The target is a prophage protein: MSTIIELHVERNEEGYWTHPDYSALFGDREVISQEEFQAWERKHGLESTITLLENDGDDEIRKRYFEDGETDISEWSPSKPNGEGWFIASIHDTEEGPVCVWLREARSNGE

The starting antibody Fv, with VH and VL each numbered sequentially, is: VH: QVQLQESGPGLVKPSQTLSLTCSFSGFPVDLIDVSTGWIRQPSGKGLEWLAYIFFFDYTRYNPSLKSRLTISKDTSKNQVSLKITSVTAADTAVYFCARHSLDEDDYWGQGTLVTVSS VL: DIQMTQSTSSLSASVGDRVTITCRASQRISNFLAWYQQKPGKAVKLLIYYTNKLQSGVPSRFSGSGSGTDYTLTISSLQQEDFATYFCQQRRRNPRTFGQGTKLEIK

This is the structural model for those sequences.
């Protein structure tokens, strides 16, 4: 169904990682439109969600990042979203702090 | 070429709702890993962020304005809008829309003055 | 929220002077610090991001430095077009907060 599959996550020294197929979507660009992202999801039969470090449950790592100004998030284990089949597409920094992007096969409702 | 342009009422009476619109040209309003939102500047004072939209329609609001703010986007019109309810004279300012990310250039509108007066 | 303080609200200088404007963050911001210029009636203009990286099209007389909580904008030889108000902004995390501004007046 999807040609994009879960890979082993090998985070760098600071704890960041991006799936090669997710990186290829951006190519040389640093940003893309939500329409392009959604078209890519539909093409591969995927759906997505995110976990933000700001809202994730490890108080010590949040304090180090948001209060102490540390960029190393290697000790953050992003919480898996509710439901089955989620795999990581990216752990990267943003203006909202670190995000983890999750992907899974899109499901048809009741079909 | 990227351009942002604010549009607003100019004058609003106290207790009414202030509505502002930011129109984008050159690219979509709805970008991944980009924050788009609103900043204001009262006359002779500093800049105060108000609200922004981020990835997956994640929104943030300045807590000092409590729940008076609503930010929304309209991708079909390529616009971002801000509403401020129950305005007072303290809401008189120049209102700017802006778009930014970690690594890209900032884009700002020219600003639109809104005066709250009876 | 991270508070940004520019302790000097107004500064006078002459064309040709070296000018320094300072900014302090309430916590470490890991060099995620930008400087903006604003002239009366105009939109803000980004000068410097990530402490010392010059925005495209900004003259090389502008430079930035600092680390931790203390940051500085320097104009090496002041020009007449440089009189303006200068704001720092932290970009470490949202909300992106601003200093109160330093108005640079040319004698």
């Amino acid at each position: 169904m999807s040609t994009i599959i879960e890979l082993h996550v090998e985070r760098n020294e600071e704890g960041y990682w991006t799936h090669p197929d997710y990186s290829a979507l951006f190519g040389d660009r640093e940003v893309i439109s939500q329409e392009e992202f959604q078209a890519w999801e539909r093409k591969h039969g995927l759906e997505s969600t995110i976990t933000l470090l700001e809202n994730d449950g490890d108080d010590e790592i949040r304090k180090r990042y948001f209060e102490d100004g540390e960029t190393d998030i290697s000790e953050w284990s992003p919480s898996k979203p509710n439901g089955e089949g989620w795999f990581i597409a990216s752990i990267h920094d943003t203006e909202e702090g670190p995000v983890c992007v999750w992907l899974r096969e899109a499901r048809s409702n009741g079909e | 070429q990227v351009q942002l342009q604010e549009s607003g009422p100019g004058l609003v009476k106290p207790s009414q709702t202030l509505s502002l619109t930011c129109s984008f040209s050159g690219f979509p309003v709805d970008l991944i890993d980009v924050s788009t939102g609103w900043i204001r500047q009262p006359s002779g004072k500093g800049l105060e962020w108000l609200a922004y939209i981020f990835f997956f329609d994640y929104t943030r609001y300045n807590p000092s304005l409590k729940s008076r703010l609503t930010i929304s986007k309209d991708t079909s019109k390529n616009q971002v809008s801000l509403k401020i309810t129950s305005v007072t004279a303290a809401d008189t300012a120049v209102y700017f829309c802006a778009r930014h990310s970690l690594d890209e250039d900032d884009y700002w509108g020219q600003g639109t003055l809104v005066t709250v007066s009876s | 929220d991270i508070q940004m303080t520019q302790s000097t609200s107004s500064l006078s200088a002459s064309v040709g002077d070296r000018v320094t404007i300072t900014c302090r963050a309430s916590q470490r911001i890991s060099n995620f610090l930008a400087w903006y210029q604003q002239k009366p009636g105009k939109a803000v203009k980004l000068l410097i991001y990530y402490t010392n990286k010059l925005q495209s099209g900004v003259p090389s007389r502008f430079s930035g430095s600092g680390s931790g909580t203390d940051y500085t904008l320097t104009i090496s030889s002041l020009q007449q077009e440089d009189f303006a108000t200068y704001f720092c902004q932290q970009r470490r995390r949202n909300p992106r907060t601003f200093g109160q501004g330093t108005k640079l007046e040319i004698k």

All structures here, and all verdicts on whether a change strengthens, weakens or maintains binding, come from computation rather than measurement.

The first mutant is VH Ser101→Asp, at a CDR-H3 serine whose backbone hydrogen-bonds to target Glu95. It is a far poorer predicted binder than the starting design, which serves as the template until a mutant improves on it. No reliable bound arrangement emerges. A likely reason is repulsion between the added carboxylate and the target glutamate.

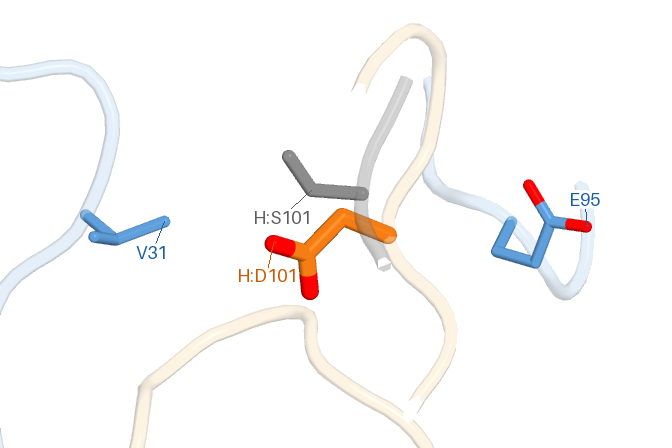
VH Ser101→Asp near target Val31 and Glu95, with the old side chain in gray, the new one in orange and target residues in blue. Each close-up shows one of several predicted models, with close polar atoms joined by dashes; only those that persist from model to model count as bonds in the text.

VH Leu102→Pro/Asp103→His changes the same loop. The leucine lies against target Asp93, Thr94 and Glu95, with a backbone hydrogen bond to Glu95, while the aspartate touches the like-charged target Glu30. The pair underperforms in silico. Histidine still meets Glu30, but proline only grazes the target, and VH Ser35 also loses its hydrogen bond to Glu95. Proline, rigid and lacking a backbone NH, may be responsible, although the two effects cannot be separated.

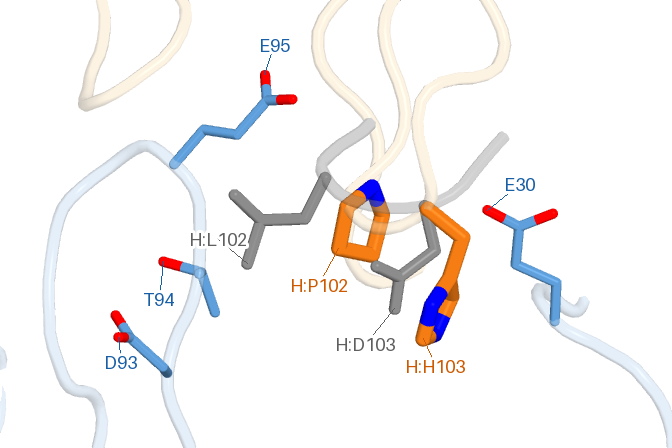
VH Leu102→Pro/Asp103→His with target Glu30, Asp93, Thr94 and Glu95.

In CDR-L3, VL Asn94→Arg replaces a residue that pairs backbone to backbone with target Glu95 and hydrogen-bonds to target Glu96. The substitution is expected to reduce affinity. The complex cannot be modelled with confidence. Although a positive charge seems suited to these glutamates, arginine may be too long for the space.

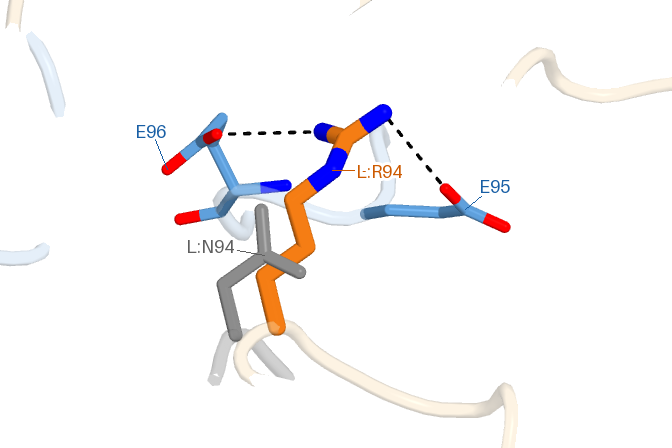
VL Asn94→Arg beside target Glu95 and Glu96.

VH Val34→Tyr alters a CDR-H1 residue that rests against target Val31. This mutant comes out far behind in the prediction. Its placement on the target is uncertain, plausibly because an aromatic ring does not fit where the valines met.

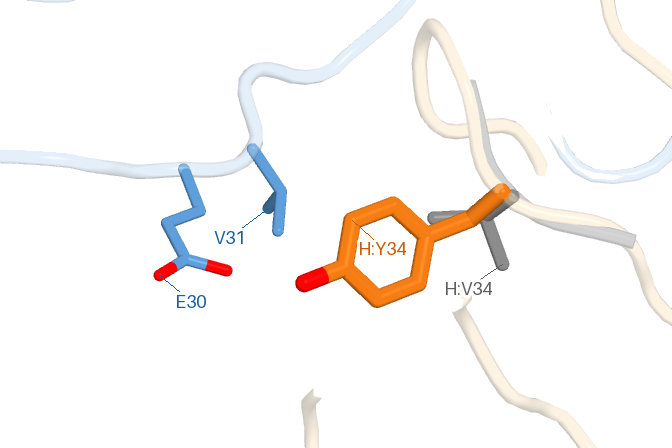
VH Val34→Tyr with target Glu30 and Val31.

VH Val34→Ala puts a methyl group at that same contact with target Val31. The mutant is a better predicted binder and becomes the template. Alanine still touches Val31, while VH Ser101 and the backbone of VH Leu102 gain hydrogen bonds to target Glu30. Some contacts with target Ser33 and Gln34 lapse. Together with the tyrosine result, this suggests a cramped site where a smaller side chain lets neighboring loops settle closer.

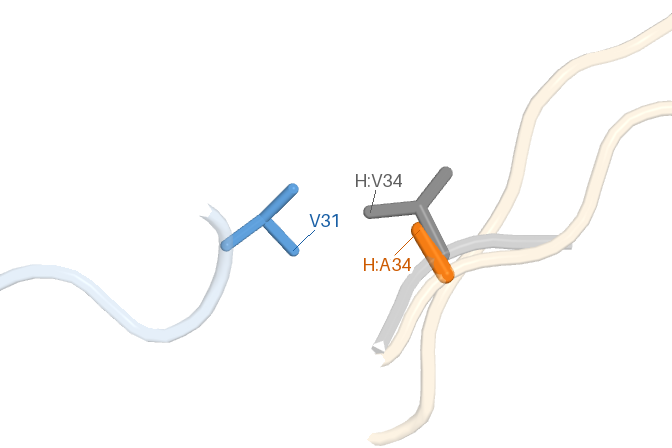
VH Val34→Ala against target Val31.

In CDR-H2, VH Tyr52→Glu replaces a tyrosine that leans on target Glu96 and hydrogen-bonds to it. A large reduction in affinity is expected. The new glutamate stays next to Glu96 without that bond, and VH Ser35 loses its bond to target Glu95. Exchanging a hydrogen-bond donor for a like charge is the probable cost.

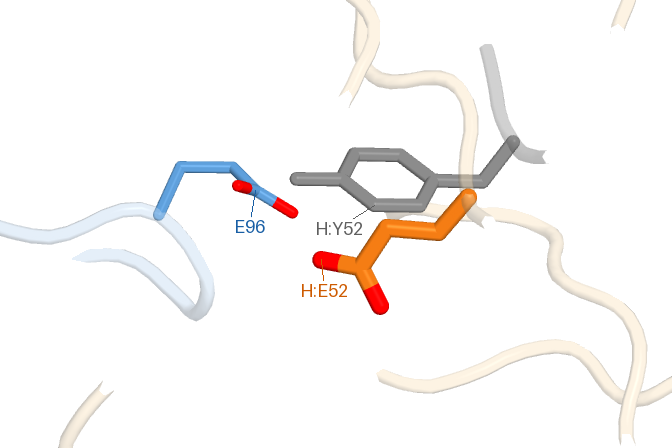
VH Tyr52→Glu beside target Glu96.

VH Asp33→Val concerns a CDR-H1 aspartate that touches and hydrogen-bonds to target His92. It underperforms the template by a wide margin in silico. No trustworthy complex is obtained, but valine's side chain cannot hydrogen-bond, which suggests that the histidine needs a polar partner here.

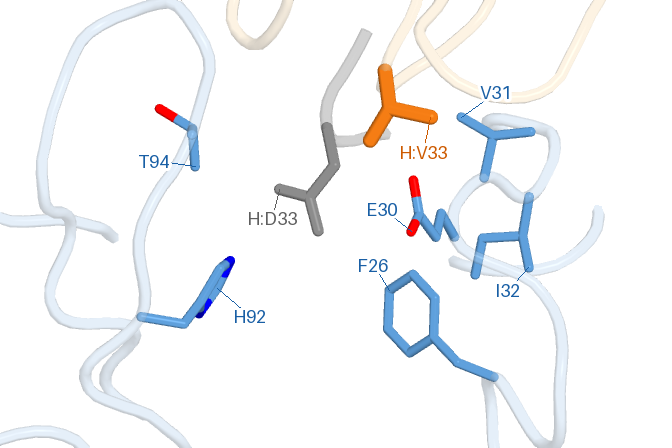
VH Asp33→Val among target Phe26, Glu30, His92 and Thr94.

Next door is VH Ile32→Leu. The isoleucine nestles among target Phe26, Ile32, Gln34 and Phe37, and its backbone pairs with that of target Ile32. The prediction puts the mutant behind. Leucine keeps the backbone bond and most of the packing but no longer reaches Phe26, and VH Leu31 leaves target Val31. Since the two side chains are isomers, the position of the branch probably matters to the fit.

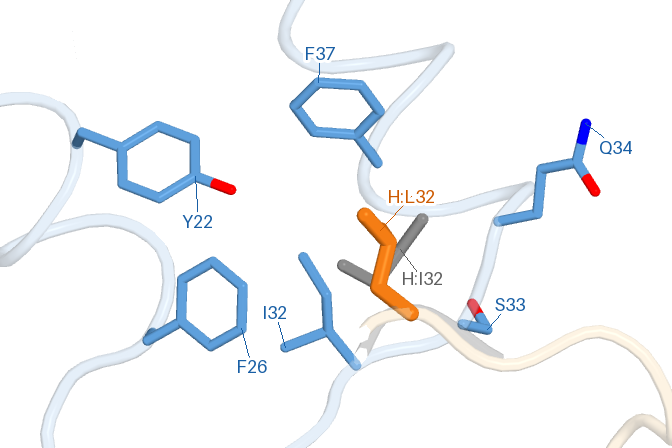
VH Ile32→Leu among target Phe26, Ile32, Gln34 and Phe37.

VH Phe54→Met/His100→Asn spans CDR-H2 and CDR-H3. The phenylalanine covers target Thr94 and Glu96, and the histidine contacts and hydrogen-bonds to target Glu95. The result is a much poorer predicted binder. Methionine retains only Glu96, and asparagine hardly reaches Glu95. Both changes appear to loosen the hold on this acidic loop, so neither can take the blame alone.

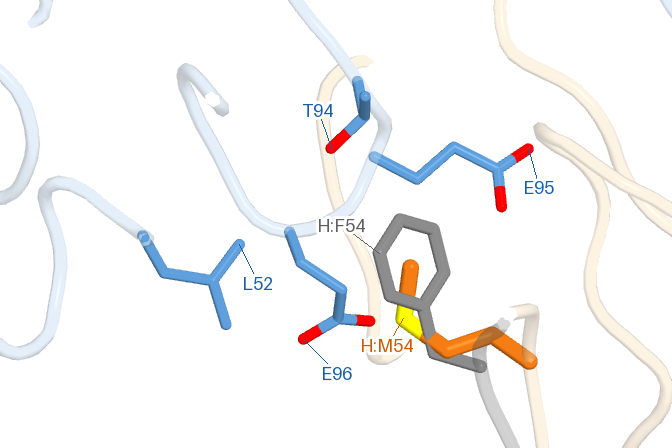
VH Phe54→Met with target Leu52, Thr94, Glu95 and Glu96.

VL Asn94→Tyr returns to the asparagine that bonds with the backbone of target Glu95 and with target Glu96. It is expected to reduce affinity sharply. Tyrosine lies against Glu96 but makes neither hydrogen bond, and VH Tyr52 loses its hold on Glu96 as well. As with arginine, a bulky residue seems to disrupt a closely fitted polar network.

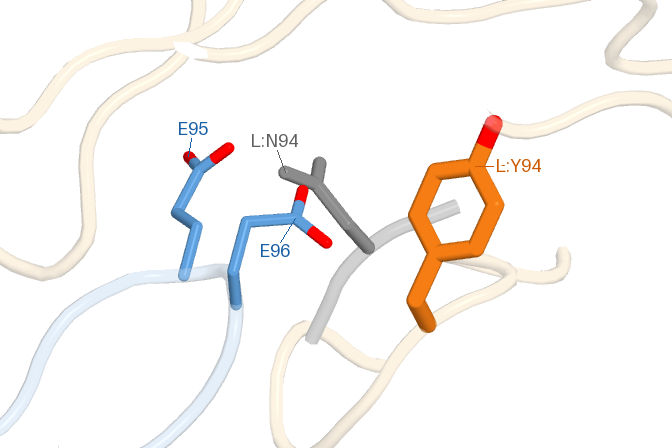
VL Asn94→Tyr beside target Glu95 and Glu96.

In CDR-L1, VL Gln27→Asn shortens a side chain that touches target Glu67 and hydrogen-bonds to the backbone of target Phe66. Predicted binding is essentially unchanged, and the template keeps its glutamine. Asparagine bonds to the backbones of both residues, so either amide appears to serve.

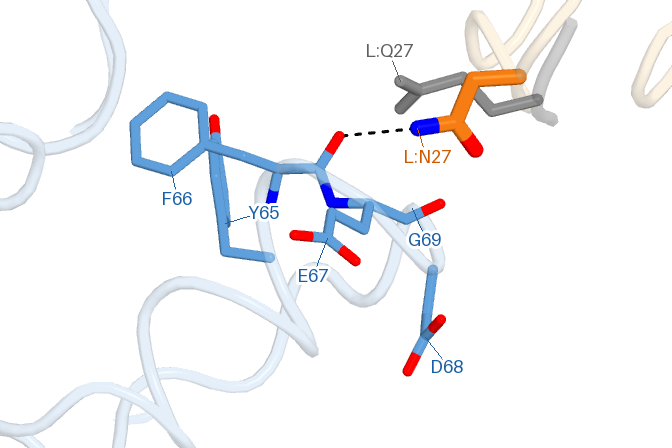
VL Gln27→Asn along the target stretch from Tyr65 to Gly69.

VH Tyr58→Asn replaces a CDR-H2 residue that contacts target Leu52, Glu54 and Glu96 and hydrogen-bonds to Glu54. This mutant underperforms in silico. Asparagine merely brushes Leu52, and the surface it leaves uncovered is apparently not made up for by new VL contacts elsewhere.

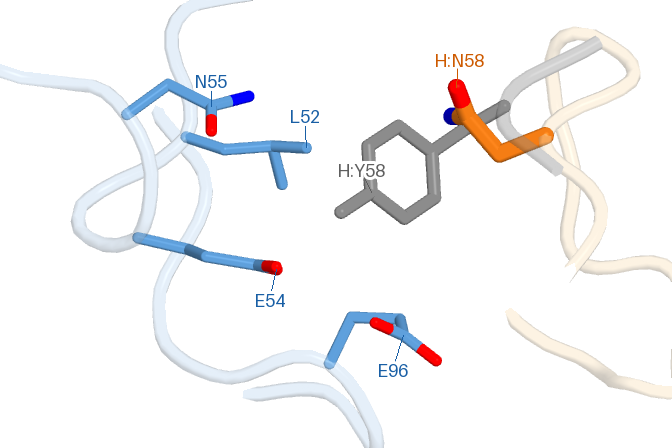
VH Tyr58→Asn with target Leu52, Glu54, Asn55 and Glu96.

In VH Asp30→Gly/His100→Leu, the original aspartate touches target Gln34 and pairs with its backbone, while the histidine hydrogen-bonds to target Glu95. The combination comes out far behind in the prediction. Glycine preserves only the backbone bond, leucine scarcely meets Glu95, and VH Phe56 shifts away from target Ile50. Both mutants lacking VH His100 fare badly, which points to its bond with Glu95, though neither isolates it.

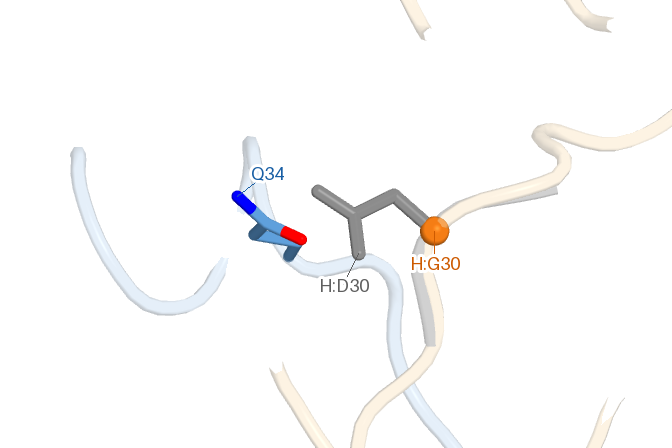
VH Asp30→Gly beside target Gln34.

VH Asp33→Asn turns the carboxylate that bonds to target His92 into an amide. It is expected to enhance affinity, and it joins VH Ala34 in the template. Asparagine keeps the His92 bond and adds one to the backbone of target Glu30, while VH Glu104 gains one to the backbone of target Val31. VH Tyr58 trades its Glu54 bond and Glu96 contact for packing against target Ile50. Unlike valine, asparagine removes the charge while remaining polar, and its ability to donate a hydrogen bond probably helps.

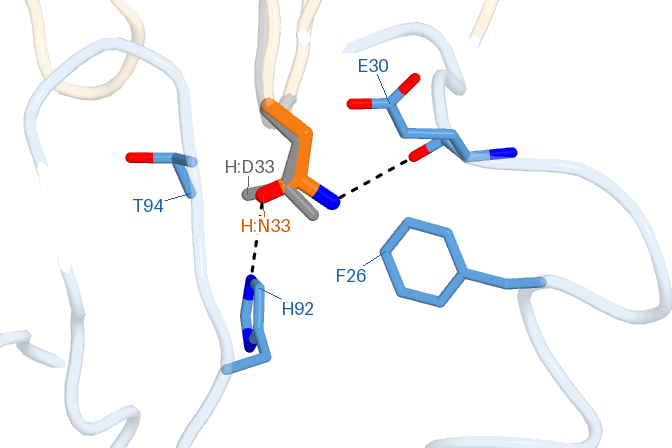
VH Asp33→Asn among target Phe26, Glu30, His92 and Thr94.

VH Phe54→Tyr adds a hydroxyl to the ring lying over target Thr94 and Glu96. The mutant is a poorer predicted binder than the updated template. Like methionine, tyrosine keeps Glu96 but loses Thr94, suggesting that a plain phenyl ring fits this spot better than either.

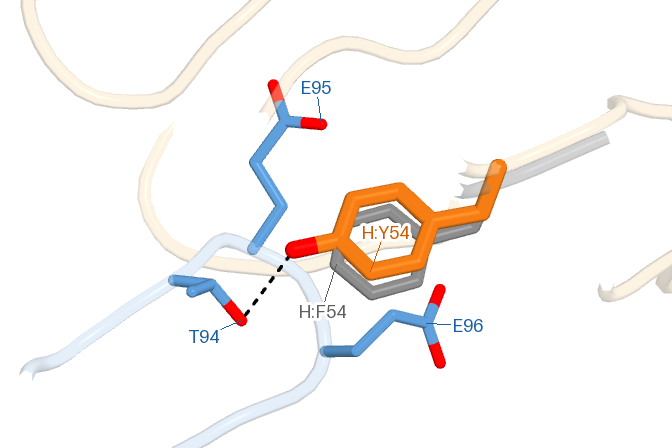
VH Phe54→Tyr with target Thr94, Glu95 and Glu96.

VH Phe55→Trp/Tyr58→Pro changes two CDR-H2 aromatics. Both touch target Ile50, and the tyrosine also touches target Leu52. The pair outperforms the template in silico and is carried forward. Tryptophan spans Ile50 and target His92, proline makes no lasting contact, and VH Phe56 picks up Leu52 while releasing target Thr49. The larger ring, a loop reshaped by proline, or both may offset the loss of the tyrosine, which was costly when asparagine replaced it.

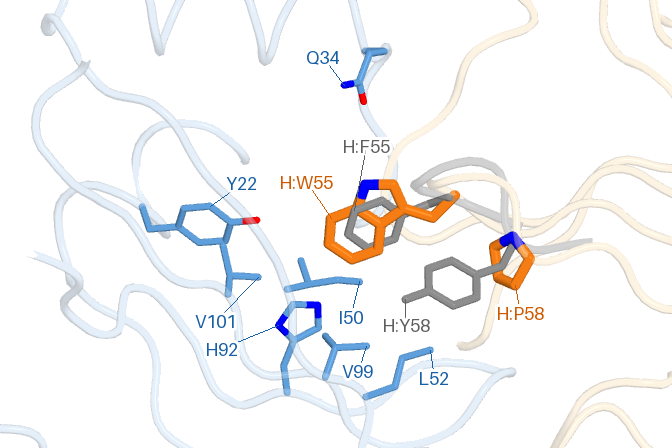
VH Phe55→Trp/Tyr58→Pro near target Ile50, Leu52, His92, Val99 and Val101.

The best design overall carries VH Asp33→Asn/Val34→Ala/Phe55→Trp/Tyr58→Pro with VL unchanged. It is a far better predicted binder than the starting design, and its interface is modelled with confidence.

Its sequence is: VH: QVQLQESGPGLVKPSQTLSLTCSFSGFPVDLINASTGWIRQPSGKGLEWLAYIFWFDPTRYNPSLKSRLTISKDTSKNQVSLKITSVTAADTAVYFCARHSLDEDDYWGQGTLVTVSS VL: DIQMTQSTSSLSASVGDRVTITCRASQRISNFLAWYQQKPGKAVKLLIYYTNKLQSGVPSRFSGSGSGTDYTLTISSLQQEDFATYFCQQRRRNPRTFGQGTKLEIK

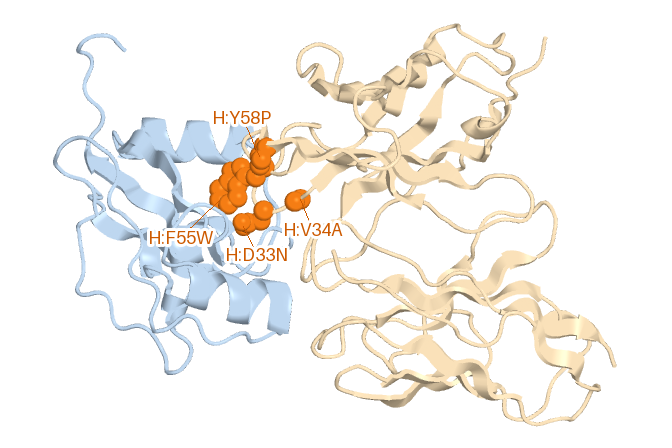
The whole final complex, with the target in pale blue, the binder in pale orange and side chains that differ from the start as orange spheres.

The predictions favor a binder that surrounds target Glu95 and Glu96 with well-placed hydrogen-bond donors and positive charges: VH Ser35, Tyr52, Arg60 and His100, together with VL Asn94 and Arg96. Along the target stretch from Glu30 to Gln34, they favor backbone pairing by CDR-H1, with isoleucine at VH 32, a neutral amide at VH 33 that also reaches target His92, and a small side chain at VH 34. Aromatics supply much of the modelled packing, with VH Phe54 over target Thr94, and VH Trp55 and Phe56, accompanied by VH Pro58, over the patch formed by target Ile50, Leu52 and His92. VL also holds the target segment from Tyr65 to Glu70, where either glutamine or asparagine suits VL 27.

The predictions argue against new acidic residues at VH 52 or VH 101, bulky ones at VH 34 or VL 94, and valine at VH 33. Less certainly, since the evidence comes from double mutants, they also discourage replacing VH His100 or placing proline at VH 102. Even conservative substitutions at VH Ile32 and Phe54 are expected to cost affinity, so shape needs as much attention here as charge.